# Changes to a minibinder against a response regulatory domain

Target, a response regulatory domain-containing protein from a Deltaproteobacteria bacterium: MKPRWIVCEDGDEYLTRFSRFLGDRFEFTPASDLSGALAAAPGAQGLLLDLDFRRTDPARLVDESGAAQAQRAAGERARLSEVQGILILRALRSRGVRLPALLCADLDDAERTARLQSDLAPLEIVPGSEGVFAIAERMRRAAGE

Starting minibinder, 79 residues: DLERRYERYRSEPLSPELARRLQRLAEEYRRARRRSGGRGESLEALLDRDPGEFSREAFLAVEAFPGKDEYRRFLERLR

In silico complex, binder last:
Amino acid sequence: MKPRWIVCEDGDEYLTRFSRFLGDRFEFTPASDLSGALAAAPGAQGLLLDLDFRRTDPARLVDESGAAQAQRAAGERARLSEVQGILILRALRSRGVRLPALLCADLDDAERTARLQSDLAPLEIVPGSEGVFAIAERMRRAAGE
Amino acid sequence: DLERRYERYRSEPLSPELARRLQRLAEEYRRARRRSGGRGESLEALLDRDPGEFSREAFLAVEAFPGKDEYRRFLERLR
Repeated sequence: MKPRWIVCEDGDEYLTRFSRFLGDRFEFTPASDLSGALAAAPGAQGLLLDLDFRRTDPARLVDESGAAQAQRAAGERARLSEVQGILILRALRSRGVRLPALLCADLDDAERTARLQSDLAPLEIVPGSEGVFAIAERMRRAAGE
Repeated sequence: DLERRYERYRSEPLSPELARRLQRLAEEYRRARRRSGGRGESLEALLDRDPGEFSREAFLAVEAFPGKDEYRRFLERLR
């Protein structure tokens, strides 16, 4: 039985790439918002999240409290979309989802990175420049493989 | 055209041997970029050379090596 990882992104770039190169070792379930991630969480072994969700329907973006709203000001939509992967993970943790997580992000601040990894543990933040095989190595470590 | 060649090359099953070769190349690429502090030639710039000479392995490397942003920019160039 292949371990199943949830791929949280606003498109299908990670899903397509990971399924092609790692599909013989992992199963992948896509999620484009918090609701989808919650639905996929039972039975999953890990979470891969992108940071920026600029292509996601604004009504599905969650804020710092985990709430979605039907209408948001354009500036707020941009702000939330730029960090949506963090906000989705935070909401998952507040609801007791403790799956190992990898967040693909380039944060400019090592202190902020360390705080997020501690606050939202188990979490590893990986550089946005990482490709499929480098991320797969981290998936193996996170799952104890 | 470039888009047709890309789709042709990625449509076939990925053999375990090719996957292992691509994994080694990705590790070498990642190490090289770490040594240069990330300032080395981007994969996109490398692919701007003569695309008529690109093998299937080179096109698959474009799919496997870069992070999501570089990959998305590559997809935009195919259009």

The site combined a hydrophobic patch (target Phe21 and Phe133), two arginines (target Arg17 and Arg20), exposed backbone around target Ser129 and an acidic region around target Asp50. Binder residues 63 to 68 ran across it, from helix 4 through a short loop into helix 5, with helix 2 alongside. All structures and binding effects described here were predicted, not measured.

## Mutant 1: Leu22→Tyr + Pro66→Ala

In the starting design, binder Leu22 in helix 2 rested on target Phe133, and the backbone of loop residue Pro66 hydrogen-bonded to target Arg17. The complex formed by this mutant was predicted to be tighter, and it became the running best.

Tyr22 reached both target phenylalanines, and Ala66 kept the backbone bond. Binder Lys68 gained a hydrogen bond to the backbone of target Cys104 but lost its salt bridge to target Asp10. Removing proline may have let the loop settle differently, though neither change was tested alone.

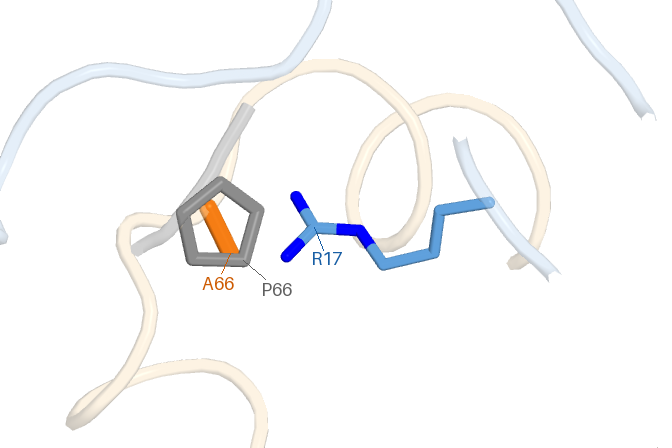
Pro66→Ala beside target Arg17, with the old side chain gray, the new one orange and the target blue. In every panel, a dashed line is a polar contact in that particular model; some don't hold up in repeat predictions, and the text doesn't count them.

## Mutant 2: Glu27→Arg + Phe65→Ser

Binder Glu27 in helix 2 had no lasting target contact, and Phe65 in helix 4 only grazed target Arg17 and Gly131. The takeaway was that predicted binding deteriorated.

Neither new residue engaged the target appreciably, and packing was lost between binder Ala19 and target Phe21, and between binder Glu63 and target Arg20. The effect may have been indirect.

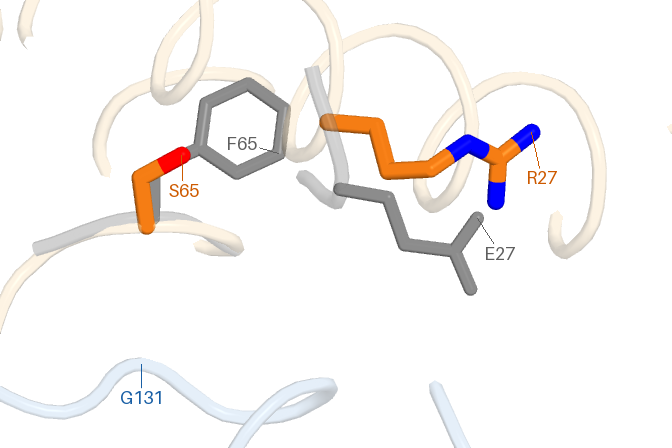
Phe65→Ser + Glu27→Arg, with target Gly131.

## Mutant 3: Arg30→Glu + Ala66→Ile

Binder Arg30 in helix 2 lay against target Ala134, while the Ala66 backbone bonded to target Arg17. With these changes made, binding was expected to be far poorer.

Glu30 had no stable partner. Ile66 kept the backbone bond, but binder Lys68 lost its bond to target Cys104 and its packing against target Gly128. A branched side chain may have distorted the loop, or Glu30 may have been repelled by nearby target acids.

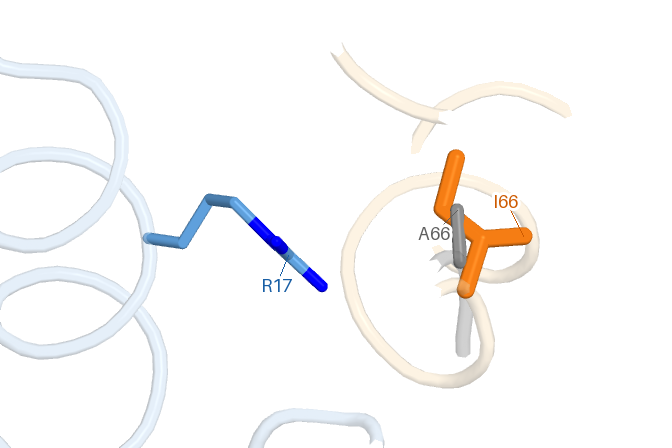
Ala66→Ile, with target Arg17.

## Mutant 4: Leu14→Phe + Lys68→Arg

Binder loop residue Leu14 touched target Arg20 and Phe21. Lys68 in helix 5 formed a salt bridge with target Asp50 and contacted target Tyr14, Cys104 and Gly128. The modelled complex was about as tight as with the running best, which was kept.

Phe14 extended to target Gly23 and Asp24. Arg68 preserved the salt bridge but lost the Tyr14 and Cys104 contacts, so gains and losses may have cancelled.

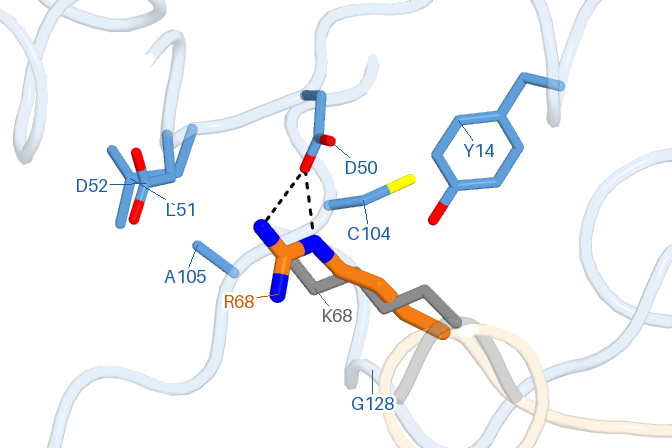
Lys68→Arg among target Tyr14, Asp50, Cys104 and Gly128.

## Mutant 5: Arg10→Asp + Ala64→Arg

Binder Arg10 in helix 1 paired with target Asp12 and hydrogen-bonded to target Thr16. Ala64 in helix 4 sat on target Phe21, its backbone bonded to that of target Val132. Here, predicted binding deteriorated sharply.

No reliable binding arrangement emerged. Arg64 plausibly forced bulk and charge into a snug hydrophobic spot, while Asp10 reversed a charge that had faced a target acid.

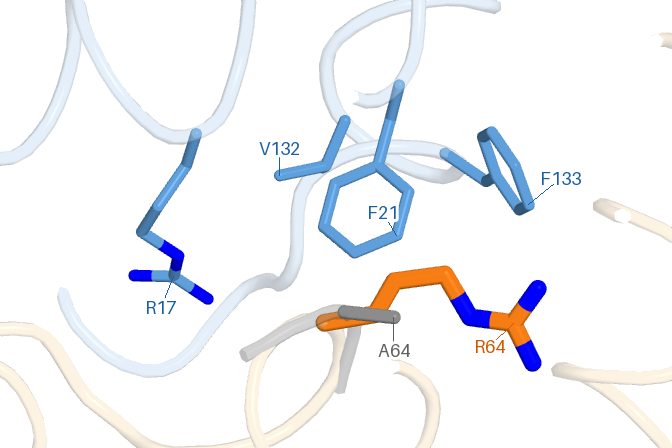
Ala64→Arg, with target Arg17, Phe21, Val132 and Phe133.

## Mutant 6: Arg20→Leu + Gln23→Thr + Leu60→Glu + Gly67→Ala

In binder helix 2, Arg20 paired with target Asp24, and Gln23 contacted target Arg25 and Phe133. Binder Leu60 in helix 4 leaned on target Phe21, and loop residue Gly67 skimmed target Arg17 and residues 128 to 130. With all four changes, binding was expected to be much poorer.

The binder could not be placed with confidence. A lost salt bridge, a charge against the aromatic patch and crowding at position 67 were all possible causes.

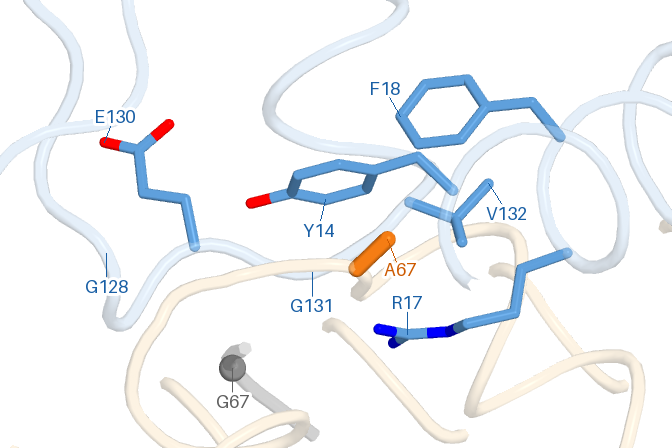
Gly67→Ala laid onto the earlier design's pose, near target Tyr14, Arg17, Gly128 and Glu130.

## Mutant 7: Arg10→Lys + Gly67→Phe

Binder Arg10 engaged target Asp12 and Thr16, and Gly67 lay lightly against the target loop at Ser129. The mutant complex was predicted to be far looser than with the running best.

Its geometry was uncertain. Lysine preserved the charge at position 10, which made a ring in glycine's narrow space the likelier cause, although that was not isolated.

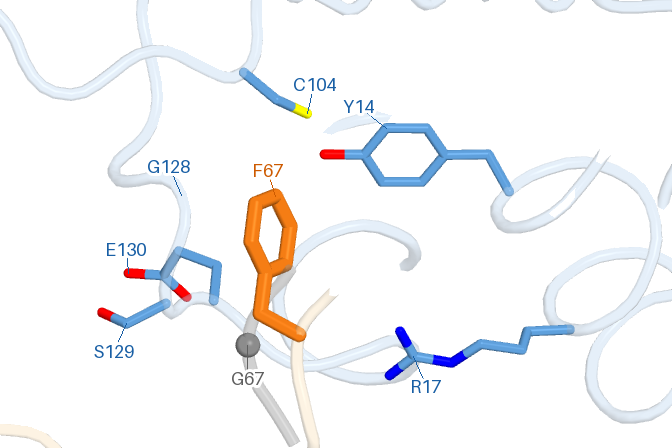
Gly67→Phe, with target Tyr14, Arg17, Cys104 and Gly128 to Glu130.

## Mutant 8: Tyr9→Phe + Glu12→Arg

Binder Tyr9 in helix 1 and Glu12 in the following loop both hydrogen-bonded through their backbones to target Arg20. The takeaway was a decline in computed binding.

Both bonds survived, and Phe9 added packing against that arginine, so the contacts did not explain the result. A positive charge at position 12 may have been unwelcome near target Arg20.

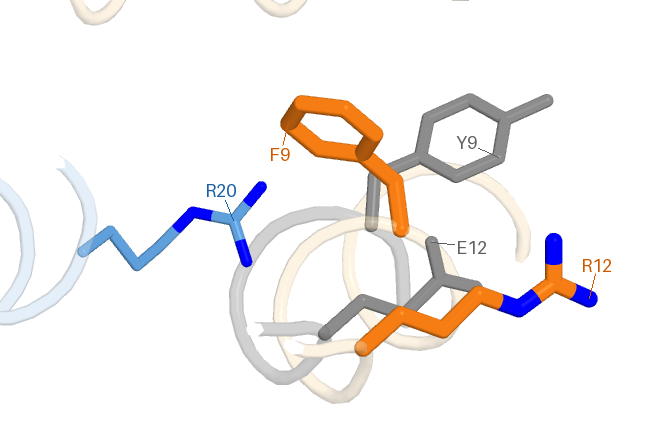
Tyr9→Phe + Glu12→Arg, with target Arg20.

## Mutant 9: Tyr22→Leu + Asp48→Glu + Phe65→Ser + Arg79→Asp

Binder Tyr22 covered target Phe21 and Phe133, and Phe65 brushed target Arg17 and Gly131. Asp48 in helix 3 and the terminal Arg79 had no persistent target contacts. With these changes, binding was expected to be better, and all four entered the running best.

Leu22 touched both phenylalanines, so tyrosine was apparently dispensable. Ser65 remained marginal, Glu48 and Asp79 stayed unengaged, and binder Arg10 gained packing against target Arg20. The contacts offered no clear cause. Ser65 had also appeared in the weaker mutant 2, a reminder that a group's outcome need not reflect each member.

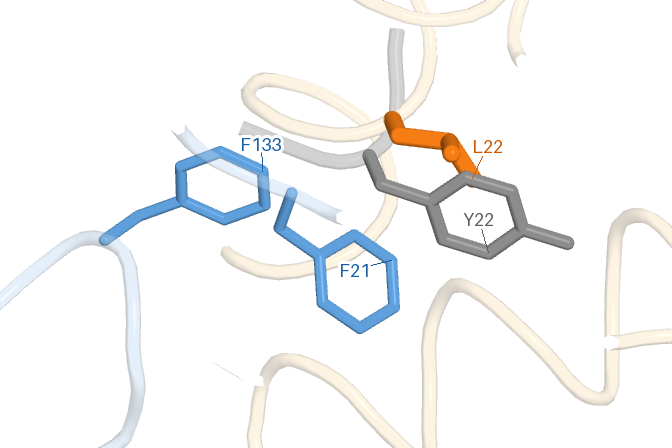
Tyr22→Leu, with target Phe21 and Phe133.

## Mutant 10: Gln23→Phe + Glu63→Tyr

Binder Gln23 hydrogen-bonded to target Arg25 and touched target Phe133. Glu63 in helix 4 made a salt bridge to target Arg20, a backbone bond to target Arg17 and contact with target Phe21. The modelled complex was far looser than with the running best.

No dependable pose was found. Both changes put large rings in place of flexible polar side chains, and losing the charge at position 63 may have been especially costly.

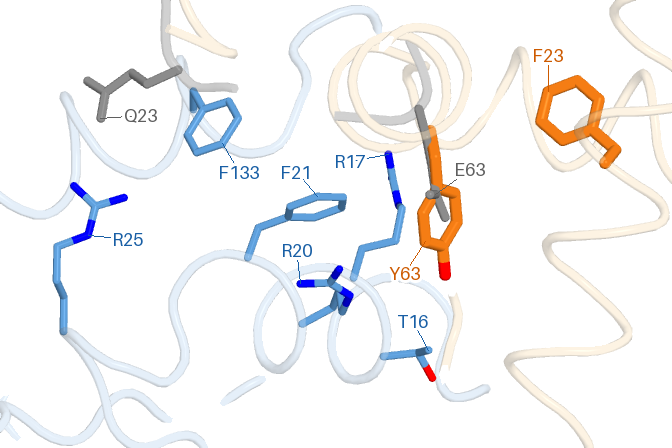
Glu63→Tyr + Gln23→Phe, with target Arg17, Arg20, Phe21, Arg25 and Phe133.

## Mutant 11: Glu41→Arg + Ala58→Asp

Neither binder Glu41, in a loop, nor Ala58, in helix 4, touched the target consistently. Predicted binding improved, and this mutant became the running best.

The new side chains also lacked steady target partners. Elsewhere, binder Arg30 gained a salt bridge to target Glu130 and packing against target Ala134, while binder Leu22 lost both phenylalanine contacts. The changes may have shifted the fold slightly, but no direct contact explained the gain.

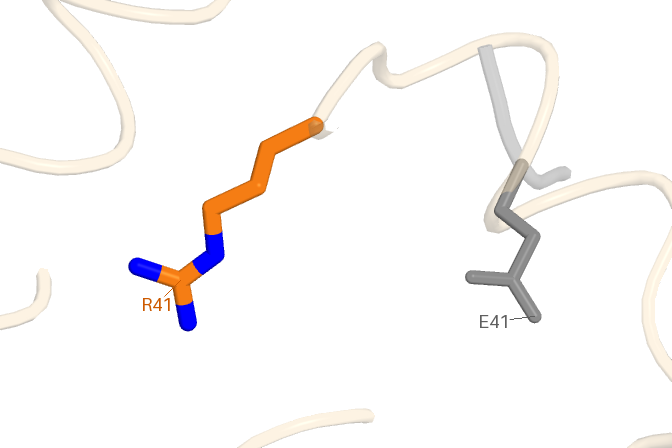
Glu41→Arg with the old binder laid onto the new pose and no target residue near enough to draw.

## Mutant 12: Ala66→Arg + Lys68→Arg

Binder Ala66 bonded through its backbone to target Arg17, and Lys68 engaged target Tyr14, Asp50, Cys104 and Gly128. With both arginines in place, binding was expected to be far poorer.

Arg66 kept the backbone bond. Arg68 still paired with Asp50 but lost Cys104 and Gly128. Since Arg68 had been tolerated in mutant 4, in a different background, suspicion fell on Arg66 or the combination.

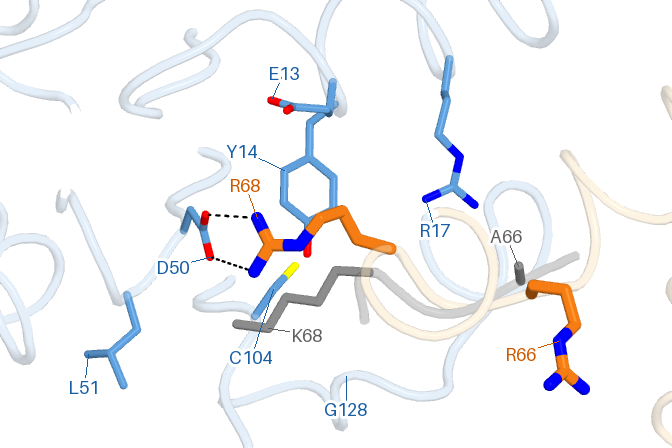
Lys68→Arg + Ala66→Arg, with target Glu13, Tyr14, Arg17, Asp50, Cys104 and Gly128.

## Mutant 13: Arg33→Leu + Ala66→Asp

Binder Arg33 in helix 2 hydrogen-bonded to the backbone of target Ser129, and Ala66 held its bond to target Arg17. The takeaway was a steep fall in predicted binding.

The complex had no trustworthy geometry. A leucine side chain could not supply the lost hydrogen bond, and aspartate may have disturbed the loop despite the target arginine nearby.

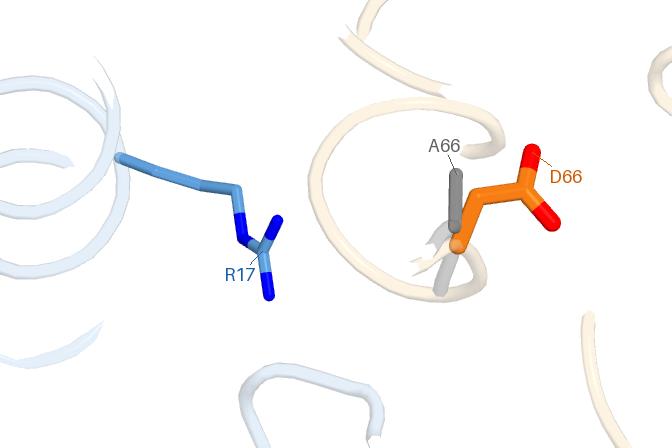
Ala66→Asp, with target Arg17.

## Mutant 14: Gln23→Leu + Arg30→Ile + Ala64→Phe + Lys68→Asn

Binder Gln23 and Ala64 lay on the aromatic patch, Arg30 paired with target Glu130 and Glu137, and Lys68 with target Asp50. This complex was computed to be much looser than with the running best.

The binder's placement was unresolved. The changes removed the charges behind those salt bridges, and Phe64 probably overfilled the space alanine had occupied.

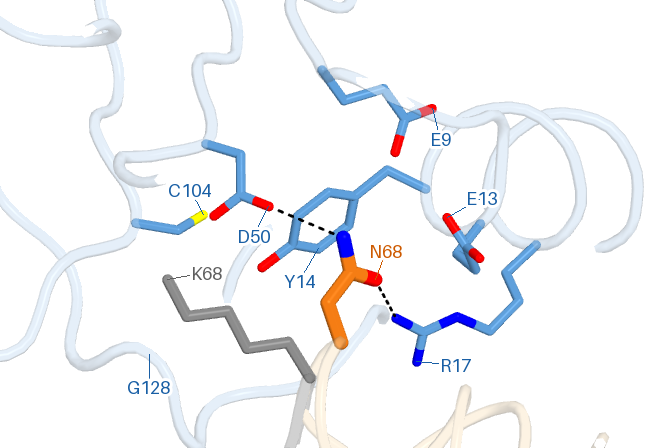
Lys68→Asn among target Glu9, Glu13, Tyr14, Asp50 and Cys104.

## Mutant 15: Ala66→Pro + Asp79→Arg

Both changes restored starting residues. Binder Ala66 had its backbone bond to target Arg17, and Asp79 had no regular target partner. Modelled binding deteriorated greatly.

Pro66 kept the bond, and Arg79 remained unengaged. Binder Lys68 lost its backbone bond to target Gly128 and returned to target Asp10 and Glu13. This partly reversed the shift in mutant 1, suggesting that proline misaligned the lysine, though position 79 could have contributed.

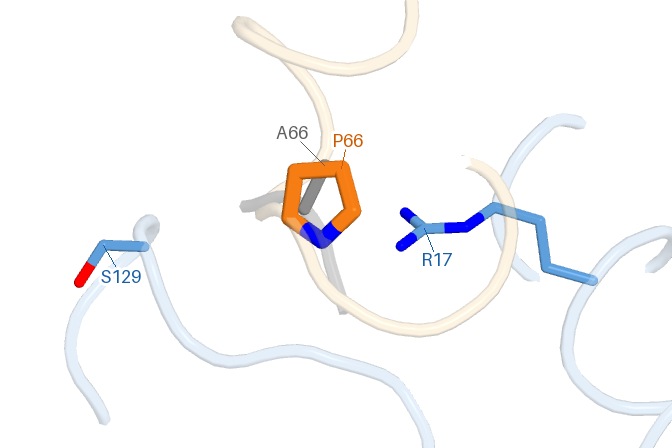
Ala66→Pro, with target Arg17 and Ser129.

## Mutant 16: Ala26→Ile + Arg30→Lys + Gly67→Tyr + Arg72→Glu

Binder Ala26 in helix 2 just reached target Phe133, and Arg30 bridged target Glu130 and Glu137. Gly67 skirted the target loop, while Arg72 in helix 5 sat near target Arg54 and Arg55. With these changes made, binding was expected to be far poorer.

No convincing pose resulted. Glu72 should in principle have relieved charge repulsion, but any benefit was outweighed, perhaps by the bulk of Tyr67.

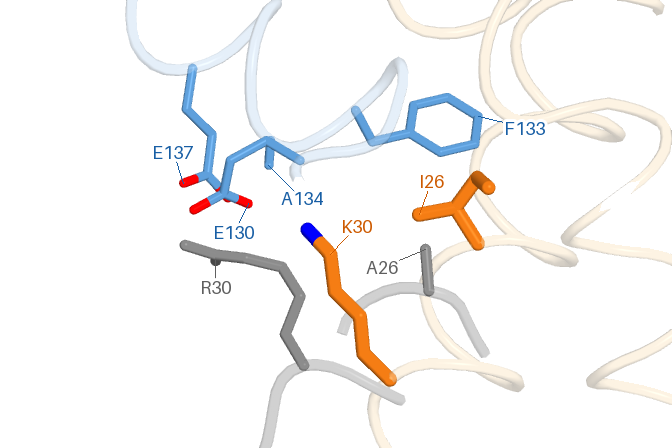
Arg30→Lys + Ala26→Ile laid onto the earlier design's pose, with target Glu130, Phe133, Ala134 and Glu137.

## Mutant 17: Glu63→Tyr + Gly67→Ala

Binder Glu63 paired with target Arg20 and lay against target Arg17 and Phe21, and Gly67 made only glancing contacts around target Ser129. The predicted complex was far looser than with the running best.

The binder again lacked a well-defined position. Each change had appeared in an earlier large loss, so the missing acid, the added methyl group or both could have been responsible.

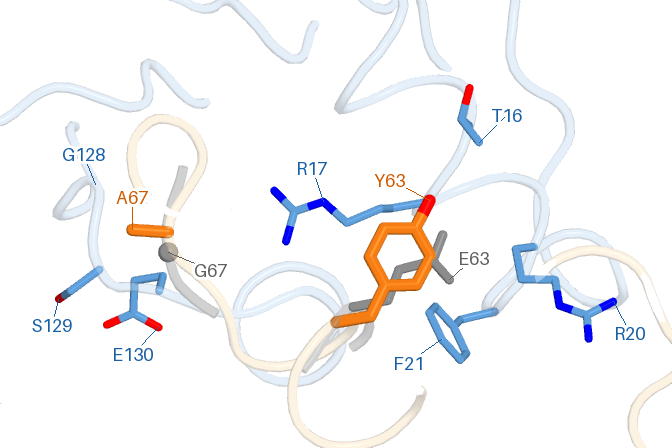
Glu63→Tyr + Gly67→Ala, with target Arg17, Arg20, Phe21 and Gly128 to Glu130.

## The resulting design

Mutant 11 was the overall best: DLERRYERYRSEPLSPELARRLQRLAEEYRRARRRSGGRGRSLEALLERDPGEFSREDFLAVEASAGKDEYRRFLERLD

It carried Glu41→Arg + Asp48→Glu + Ala58→Asp + Phe65→Ser + Pro66→Ala + Arg79→Asp. It was predicted to bind far better than the start, through a confidently modelled interface.

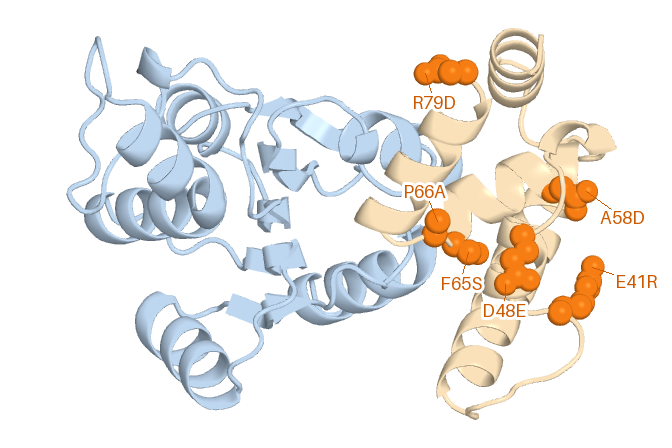
The final complex, with the target pale blue, the binder pale orange and side chains that differ from the start as orange spheres.

## What this target wants from a binder

The predictions favored a compact segment at binder positions 63 to 68. It had glutamate at 63 for target Arg20, a small alanine at 64 against target Phe21 and Phe133, alanine at 66 and glycine at 67. Lysine at 68 reached target Asp50 and the nearby backbone, and arginine there was tolerated in one of two combinations.

Around this core, the favored design covered the aromatic patch with binder Leu14, Gln23 and Leu60. Binder Arg30 met target Glu130 and Glu137, and binder Arg33 bonded to the backbone of target Ser129.

The predictions disfavored mutants with bulk at 64, proline or larger side chains at 66, any tested replacement for Gly67, or loss of the original charge at 30 or 63. Because changes always came in groups, these preferences remained inferences. Positions outside the interface also deserved attention, since one predicted gain came entirely from them.